# Mutating a minibinder against a zinc-binding domain protein from Lolium

A tryptophan on one of the target's helices offers its broad indole ring to the binder, in a site where hydrophobic side chains lie among lysines and arginines. The target is a reverse transcriptase zinc-binding domain-containing protein from Lolium, and the binder is a helical miniprotein of 67 residues. Every structure and binding change described here is computed, and none has been measured.

Target sequence: MLLGGAKFTAAGAYRGMHSSGVAMPLTDTNWVNFAPLKVRVFFWIARHGNTRTRALLHRHGCLPSPRCPFCNEDEDQLHLFSRCARLTPLFAVGSPAAAVAGDLEGVCAALAGALQPHASLVRNSLVLLLLWIIWKSRNRMVFDDVRMRTRCMVAMLVDHCELWLHRLPCRASRRSVDAWLLQLRENAL

Starting binder: MKTRSEKMDELAEFILSLPEDDPDYYKKILEEIKKNFPEIIIGPEIGGSDLEDLLDELMDRIEESRQ

A model of the two together, with the target as the first chain:
Amino acid sequence: MLLGGAKFTAAGAYRGMHSSGVAMPLTDTNWVNFAPLKVRVFFWIARHGNTRTRALLHRHGCLPSPRCPFCNEDEDQLHLFSRCARLTPLFAVGSPAAAVAGDLEGVCAALAGALQPHASLVRNSLVLLLLWIIWKSRNRMVFDDVRMRTRCMVAMLVDHCELWLHRLPCRASRRSVDAWLLQLRENAL
Amino acid sequence: MKTRSEKMDELAEFILSLPEDDPDYYKKILEEIKKNFPEIIIGPEIGGSDLEDLLDELMDRIEESRQ
Repeated sequence: MLLGGAKFTAAGAYRGMHSSGVAMPLTDTNWVNFAPLKVRVFFWIARHGNTRTRALLHRHGCLPSPRCPFCNEDEDQLHLFSRCARLTPLFAVGSPAAAVAGDLEGVCAALAGALQPHASLVRNSLVLLLLWIIWKSRNRMVFDDVRMRTRCMVAMLVDHCELWLHRLPCRASRRSVDAWLLQLRENAL
Repeated sequence: MKTRSEKMDELAEFILSLPEDDPDYYKKILEEIKKNFPEIIIGPEIGGSDLEDLLDELMDRIEESRQ
């Protein structure tokens, strides 16, 4: 049997990727989106498990404790983006399934599922925006000792989204995003 | 010696020269940033990081080149 002699290839991986159907596949050149470069770089780092969480830094000897800034759990990447109880009100407004995801791909798939009416360019960008705001709000606590409530996180999300929208090529997509922002703002209060 | 502005322009040109389908696209960007600005810490801890500001400046220069 010569099947075992064949090396894993990109073509072989591509042909097999439909076997599951449960994850959100990221198949384009680092996803189709209109996010700023810094957010695309941030997401690339996160996809490789290298977000500089307290658990990561503790493992490398850079911090004395892996504990989340908000609670008594360790802050690994899944905790940062999904499991931390501080995110429960945010996910209740947008995507409750994100809170129980098993990994970053699962978080992205859950967020994307809640955004299905949007075109893939918009949907991908809004997933990145949500992850970015989770990260920025976490950094407010770490560096400024400010615990942002969900209403404030949504306000920051809206402000960042307005800046990103200058890069969006399509007016119909712009109206779609504006409608989503309005709904998110109303549900957060 | 190169000024900060000259380093930024060269880095922007480096990014523009990278193939869009390079599987190491972001890895190469980050490696080139560390080469030119070894003080940049990737991530927000231990003294903070200017990576966000640097990437914003790079994006501005890249967008200017495409006009």

That tryptophan is the target's Trp44, and the binder's second helix meets it with Tyr26, Lys27 and Leu30. The third helix lies along the target's Pro36, Leu37 and Lys38, while its Glu52, Asp56 and Glu63 pair with the target's Lys136, Lys38 and Arg167, respectively. Each mutant is made from the best design so far, the incumbent.

## 1. Asp21Gln

The binder's Asp21 sits in the loop before the second helix and makes no lasting contact with the target. Taken alone, Asp21Gln is predicted to bind far less tightly than the incumbent. The mutant has no reliable placement on the target. The contacts do not explain this, though the aspartate might help shape its loop.

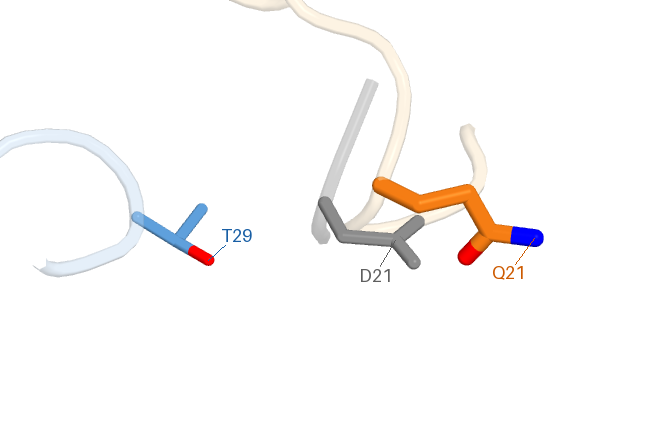
Asp21Gln overlaid on the earlier pose near the target's Thr29, with the old side chain gray, the new one orange and the target blue. Dashes in these pictures mark polar contacts in a single prediction; the text follows the consensus of the predictions, so the two can differ.

## 2. Tyr26Lys

Tyr26, on the binder's second helix, nestles among the target's Asn30, Trp31, Arg40, Val41 and Trp44. The predicted affinity of Tyr26Lys comes out far behind the incumbent's. No convincing complex emerges, probably because lysine cannot replace the ring's packing and brings a positive charge toward Arg40.

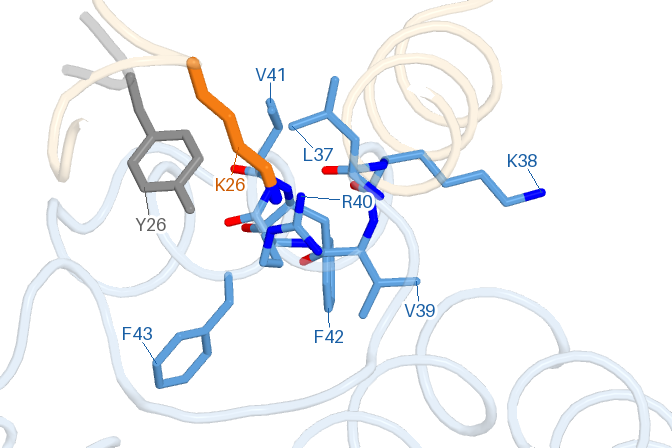
Tyr26Lys overlaid on the earlier pose, beside the target's stretch from Leu37 to Phe43.

## 3. Pro44Phe

Pro44, in the loop between the binder's second and third helices, only grazes the target's Arg52 and Phe143. Introduced into the incumbent, Pro44Phe produces a large loss in predicted binding. The binder's position becomes uncertain. A bulky aromatic ring may be hard to accommodate at this point in the loop.

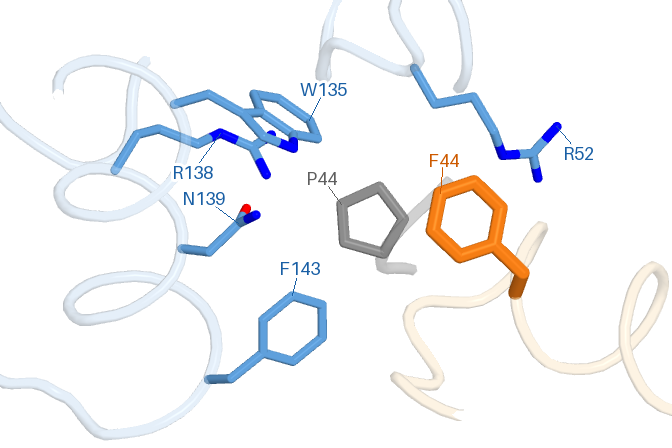
Pro44Phe overlaid on the earlier pose, with the target's Arg52, Trp135, Asn139 and Phe143.

## 4. Tyr26Asp

Tyr26Asp puts a short acid in place of the binder ring that rests against the target's Trp31, Arg40 and Trp44. On its own, this mutation is expected to weaken binding greatly, and it leaves no trustworthy docking arrangement. Any attraction to Arg40 seems a poor exchange for the aromatic surface.

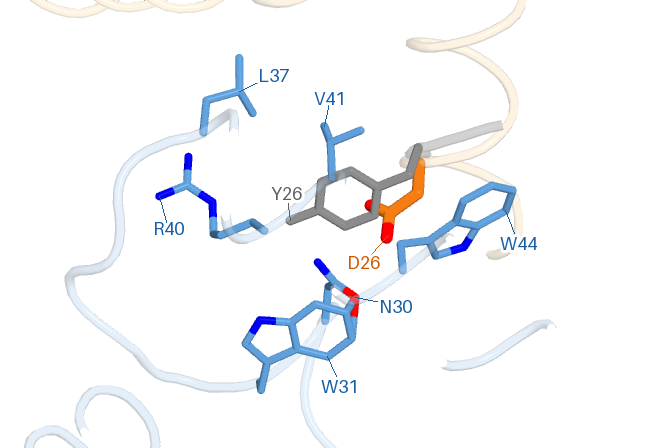
Tyr26Asp overlaid on the earlier pose, among the target's Trp31, Arg40, Val41 and Trp44.

## 5. Glu45Ala

The binder's loop residue Glu45 lightly brushes the target's Arg52, Leu57 and Phe143. Set against the incumbent, Glu45Ala comes out far behind in computed affinity. The binder docks differently, with Ala45 just reaching the target's Trp31, Val32 and Asn33. The glutamate may help orient the starting design, although its faint contacts hardly account for so large an effect.

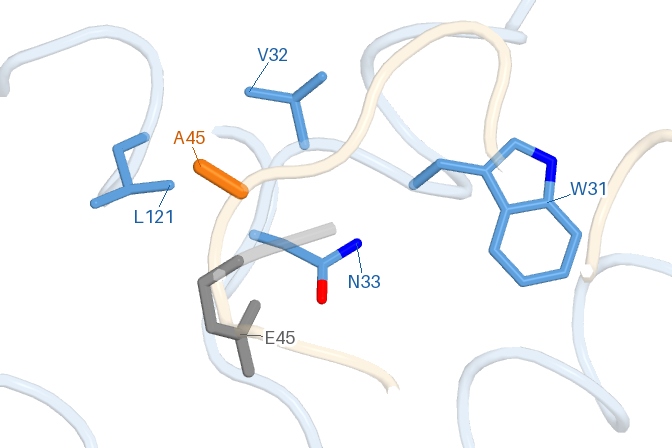
Glu45Ala near the target's Trp31, Val32 and Asn33, with the old binder overlaid on the new pose.

## 6. Met59Glu

Met59, on the binder's third helix, leans on the target's Pro36, Leu37 and Arg167. Placed in the incumbent, which is still the starting design, Met59Glu produces a large gain in predicted binding and is carried forward.

The glutamate still lies against Pro36 and Leu37, but it also accepts a hydrogen bond from the Leu37 backbone and forms salt bridges with the target's Arg40 and Arg167. A backbone amide flanked by arginines is a natural home for a carboxylate, which probably explains the gain. The binder also shifts: its Tyr26 gains a hydrogen bond to Arg40, its Glu52 pairs with the target's Lys38, and its Glu63 gives up Arg167.

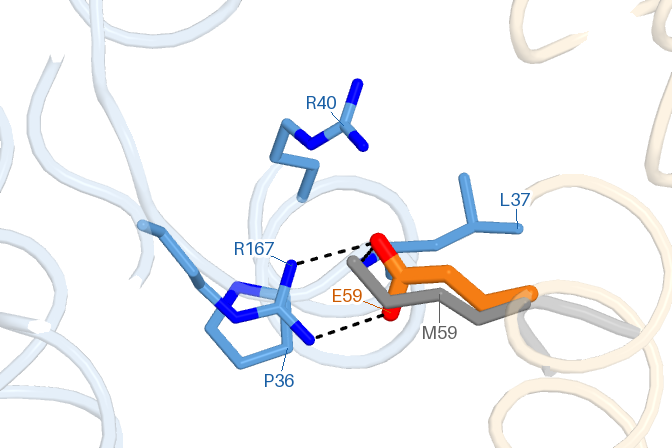
Met59Glu with the target's Pro36, Leu37, Arg40 and Arg167, the old binder overlaid on the new pose.

## 7. Lys27Phe

Lys27, on the binder's second helix, lies against the target's Trp44. By itself, Lys27Phe is predicted to bind about as tightly as the new incumbent, so lysine stays. The phenylalanine keeps the Trp44 contact and also reaches the target's Ala10, but that extra surface apparently adds little.

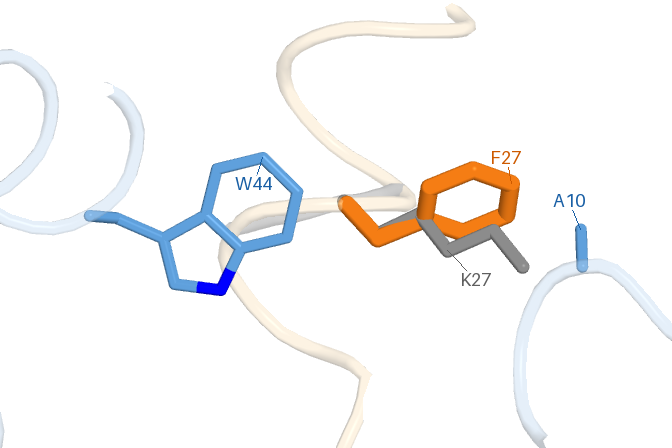
Lys27Phe beside the target's Ala10 and Trp44.

## 8. Pro44Met

In the incumbent, the binder's Pro44 skims the target's Arg52 and Leu57. The modelled affinity of Pro44Met comes out about even, and the mutation is not kept. The binder shifts, leaving methionine in marginal contact with Arg52. Proline thus seems dispensable here, though the earlier phenylalanine was tried before Met59Glu and is not directly comparable.

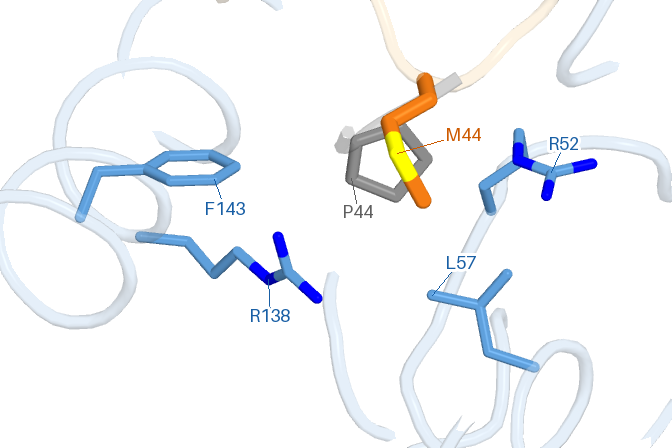
Pro44Met with the target's Arg52, Leu57, Arg138 and Phe143.

## 9. Leu55Tyr

Leu55, on the binder's third helix, fits against the target's Leu37, Lys38 and Val41. Introducing Leu55Tyr produces a large loss in computed binding. The mutant finds no dependable seat on the target, suggesting that a long ring with a polar tip does not fit this largely aliphatic patch.

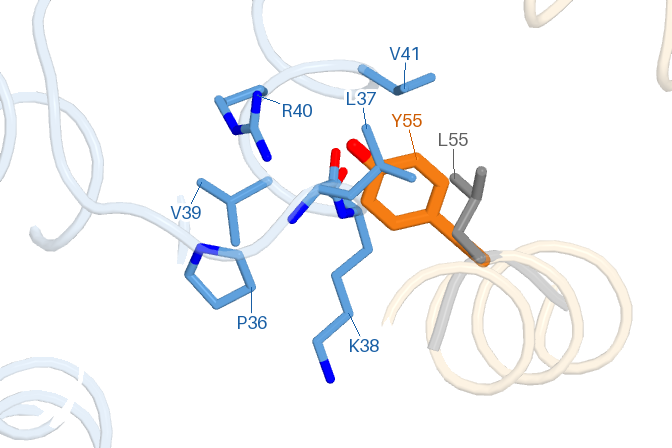
Leu55Tyr overlaid on the earlier pose, along the target's stretch from Pro36 to Val41.

## 10. Ile46Gln

The binder's Ile46 is a loop residue with no persistent target contact. Taken alone, Ile46Gln is expected to roughly match the incumbent in binding, and it is not adopted. The glutamine grazes the target's Phe143, and the binder's Pro44 settles onto the target's Trp135, while the binder's Glu52 loses its salt bridge to Lys38. These small changes may offset one another.

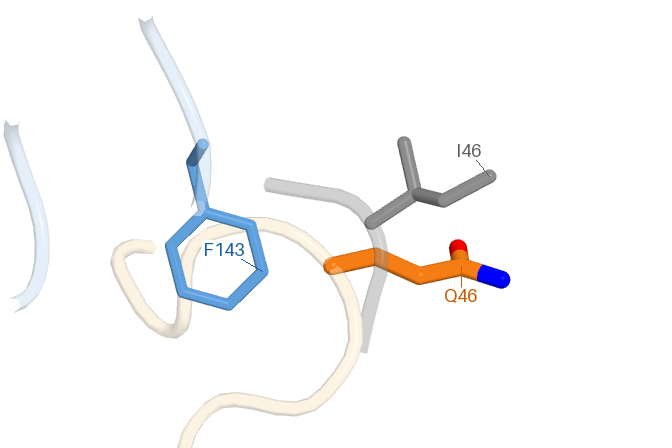
Ile46Gln near the target's Phe143.

## 11. Tyr26Asp

Tyr26Asp is now made with Glu59 present, where the binder's tyrosine supplements its ring packing with hydrogen bonds to the target's Arg40 and Asn30 backbone. The mutant's predicted affinity comes out far behind the incumbent's. Aspartate scarcely reaches Arg40, the binder moves, and its Tyr25 comes off the target's Trp31. The salt bridges at position 59 apparently cannot make up for the missing ring.

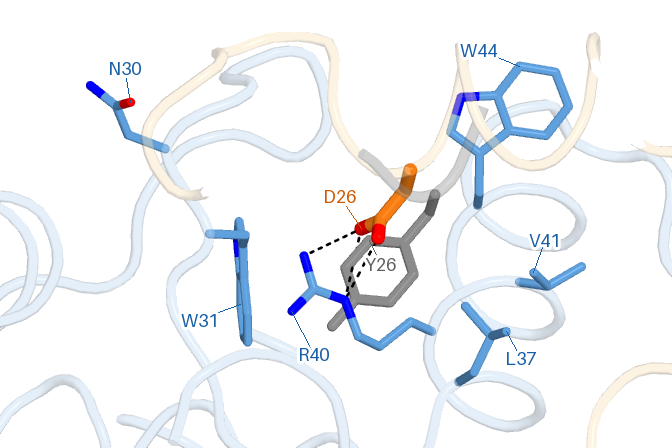
Tyr26Asp among the target's Asn30, Trp31, Arg40, Val41 and Trp44.

## 12. Glu45His

The binder's Glu45 has no regular partner on the target in the current incumbent. Introduced here, Glu45His produces essentially no net change in predicted binding, and glutamate is retained. The binder shifts and the histidine brushes the target's Phe143. In this background, at least, a negative charge at position 45 seems unnecessary.

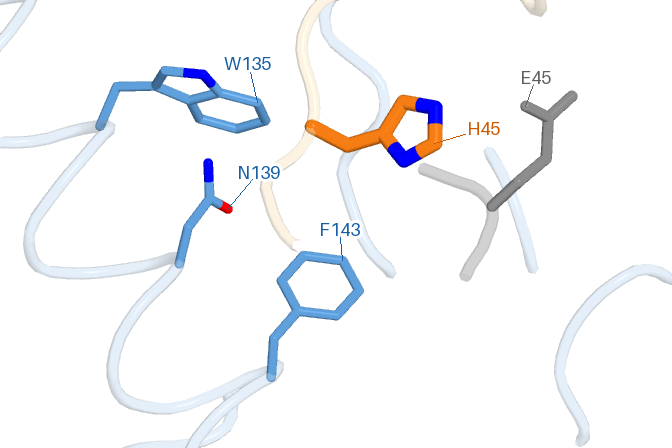
Glu45His with the target's Trp135, Asn139 and Phe143, the old binder overlaid on the new pose.

## 13. Ile46Glu

Ile46Glu puts an acid in place of the binder's loop isoleucine, which has no steady hold on the target. This mutant is predicted to bind more tightly than the incumbent, and it takes over, carrying both Met59Glu and Ile46Glu.

Glu46 itself only skims the target's Phe143, but the binder's Pro44 now rests on the target's Trp135 and Asn139, while the binder's Glu52 loses its pairing with Lys38. Glutamine did much the same without a predicted gain, but it lacked the charge and did not bring Pro44 onto Asn139. The benefit may therefore come from a better-seated loop or from general attraction to a basic site.

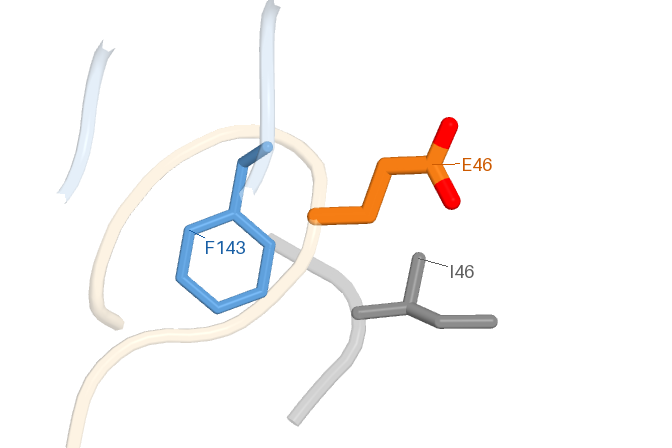
Ile46Glu near the target's Phe143.

## 14. Leu55Ala

Leu55Ala trims the binder side chain that contacts the target's Leu37, Lys38 and Val41. Its computed affinity comes out far behind the incumbent's, and no well-defined complex forms. A methyl group probably leaves the patch unfilled. Together with the tyrosine result, this suggests a need for something of leucine's size and shape.

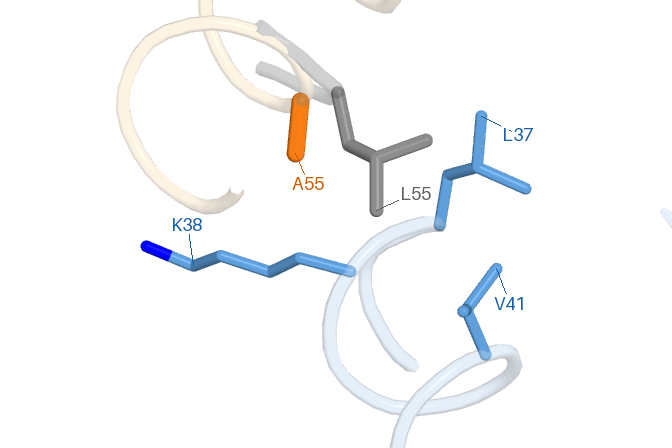
Leu55Ala overlaid on the earlier pose, with the target's Leu37, Lys38 and Val41.

## 15. Glu45Leu

With Glu46 beside it, the binder's Glu45 makes glancing contact with the target's Phe143. Introduced into this incumbent, Glu45Leu produces a loss in modelled binding. The binder shifts and the leucine finds no lasting partner, so it may simply leave a hydrophobic group exposed.

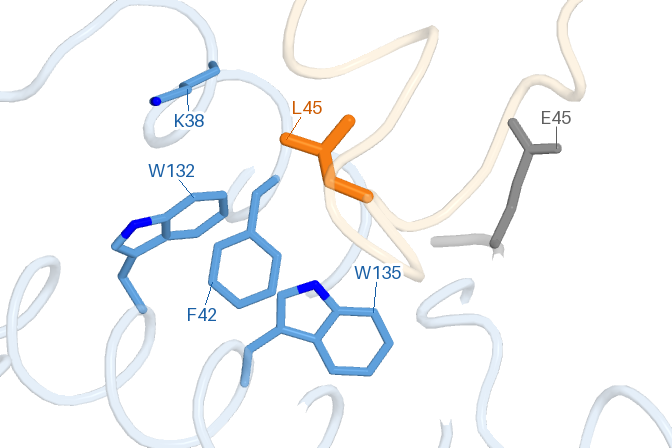
Glu45Leu with the target's Lys38, Phe42, Trp132 and Trp135, the old binder overlaid on the new pose.

## 16. Glu45Asp

Glu45Asp shortens the same binder side chain, at the edge of the target's Phe143, while keeping its charge. Taken alone, it is predicted to bind less tightly than the incumbent. Aspartate lightly touches the target's Arg52 and Phe143, and the binder's Glu46 closes onto Phe143. These contacts do not explain the loss, but charge alone does not seem to govern this position.

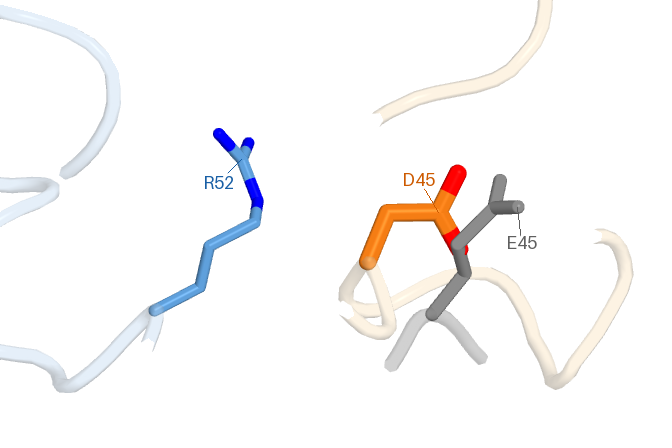
Glu45Asp near the target's Arg52, with the old binder overlaid on the new pose.

## 17. Glu59Ile

The binder's Glu59 rests on the target's Pro36 and Leu37, hydrogen bonds to the Leu37 backbone and bridges Arg40 and Arg167. Set against the incumbent, Glu59Ile comes out far behind in predicted affinity. The mutant cannot be placed with confidence. Isoleucine can make none of those polar interactions, which is the likely cause.

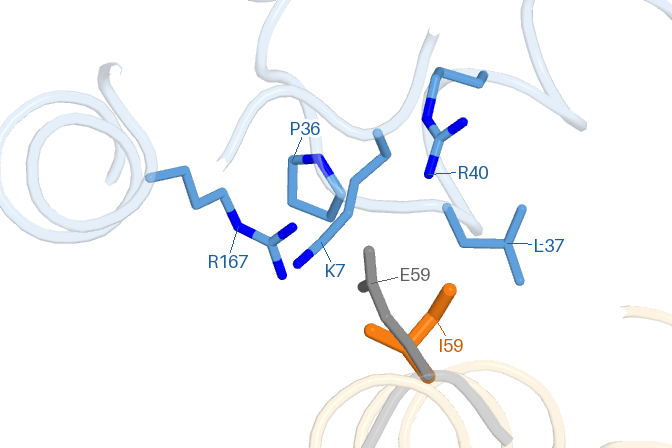
Glu59Ile overlaid on the earlier pose, with the target's Pro36, Leu37, Arg40 and Arg167.

## 18. Glu59Trp

Glu59Trp exchanges that same binder carboxylate, paired with the target's Arg40 and Arg167, for an indole. In the incumbent it produces a loss in expected binding, though a smaller one than isoleucine does.

The ring covers the target's Pro36, Leu37 and both arginines, without the salt bridges or the hydrogen bond. As the binder shifts, its Glu20 gains a backbone hydrogen bond with the target's Trp31, its Glu46 meets Phe143 and its Glu52 regains the salt bridge to Lys38, while its Pro44 leaves Asn139 and Phe143. The new contacts seem to repay only part of what the carboxylate supplied.

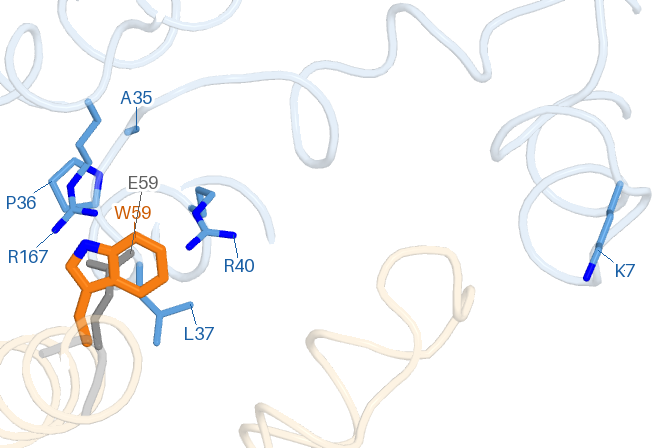
Glu59Trp among the target's Pro36, Leu37, Arg40 and Arg167.

## The final design and what the target favors

The best design carries Met59Glu and Ile46Glu. It is predicted to bind far better than the starting design, and its interface is modelled with confidence.

Final binder: MKTRSEKMDELAEFILSLPEDDPDYYKKILEEIKKNFPEIIIGPEEGGSDLEDLLDELEDRIEESRQ

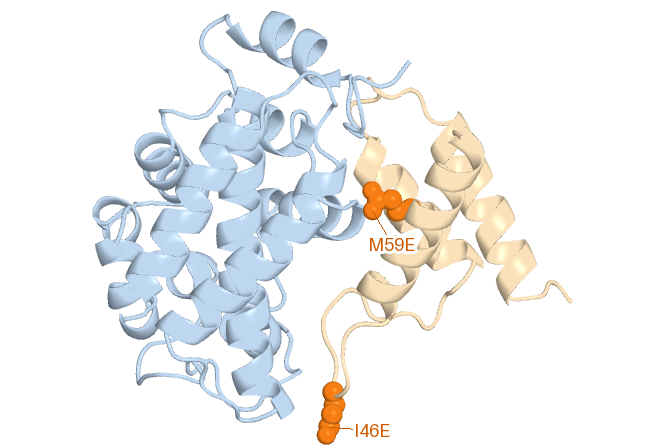
The whole final complex, with the target pale blue, the binder pale orange and the side chains from Ile46Glu and Met59Glu as orange spheres.

The predictions favor a binder that combines well-fitted hydrophobic packing with acids facing the target's basic residues. Binder position 26 is best served by tyrosine, whose ring meets the target's Trp31, Val41 and Trp44. Position 55 suits a medium-sized aliphatic residue, leucine, against Leu37 and Val41. Position 59 favors glutamate, which engages Arg40, Arg167 and the Leu37 backbone together. The binder's Tyr25, Leu30, Glu52 and Asp56 also line the interface but were never varied, and position 27 accepts lysine or phenylalanine.

In the binder's loop, the predictions favor glutamate at 46, with Pro44 lying on the target's Trp135, Asn139 and Phe143. Its Asp21 and Glu45 are best retained, since even residues with little contact can be costly to change. Above all, the predictions argue against a charged replacement for Tyr26, a much larger or smaller side chain at 55, and a hydrophobic residue in place of Glu59.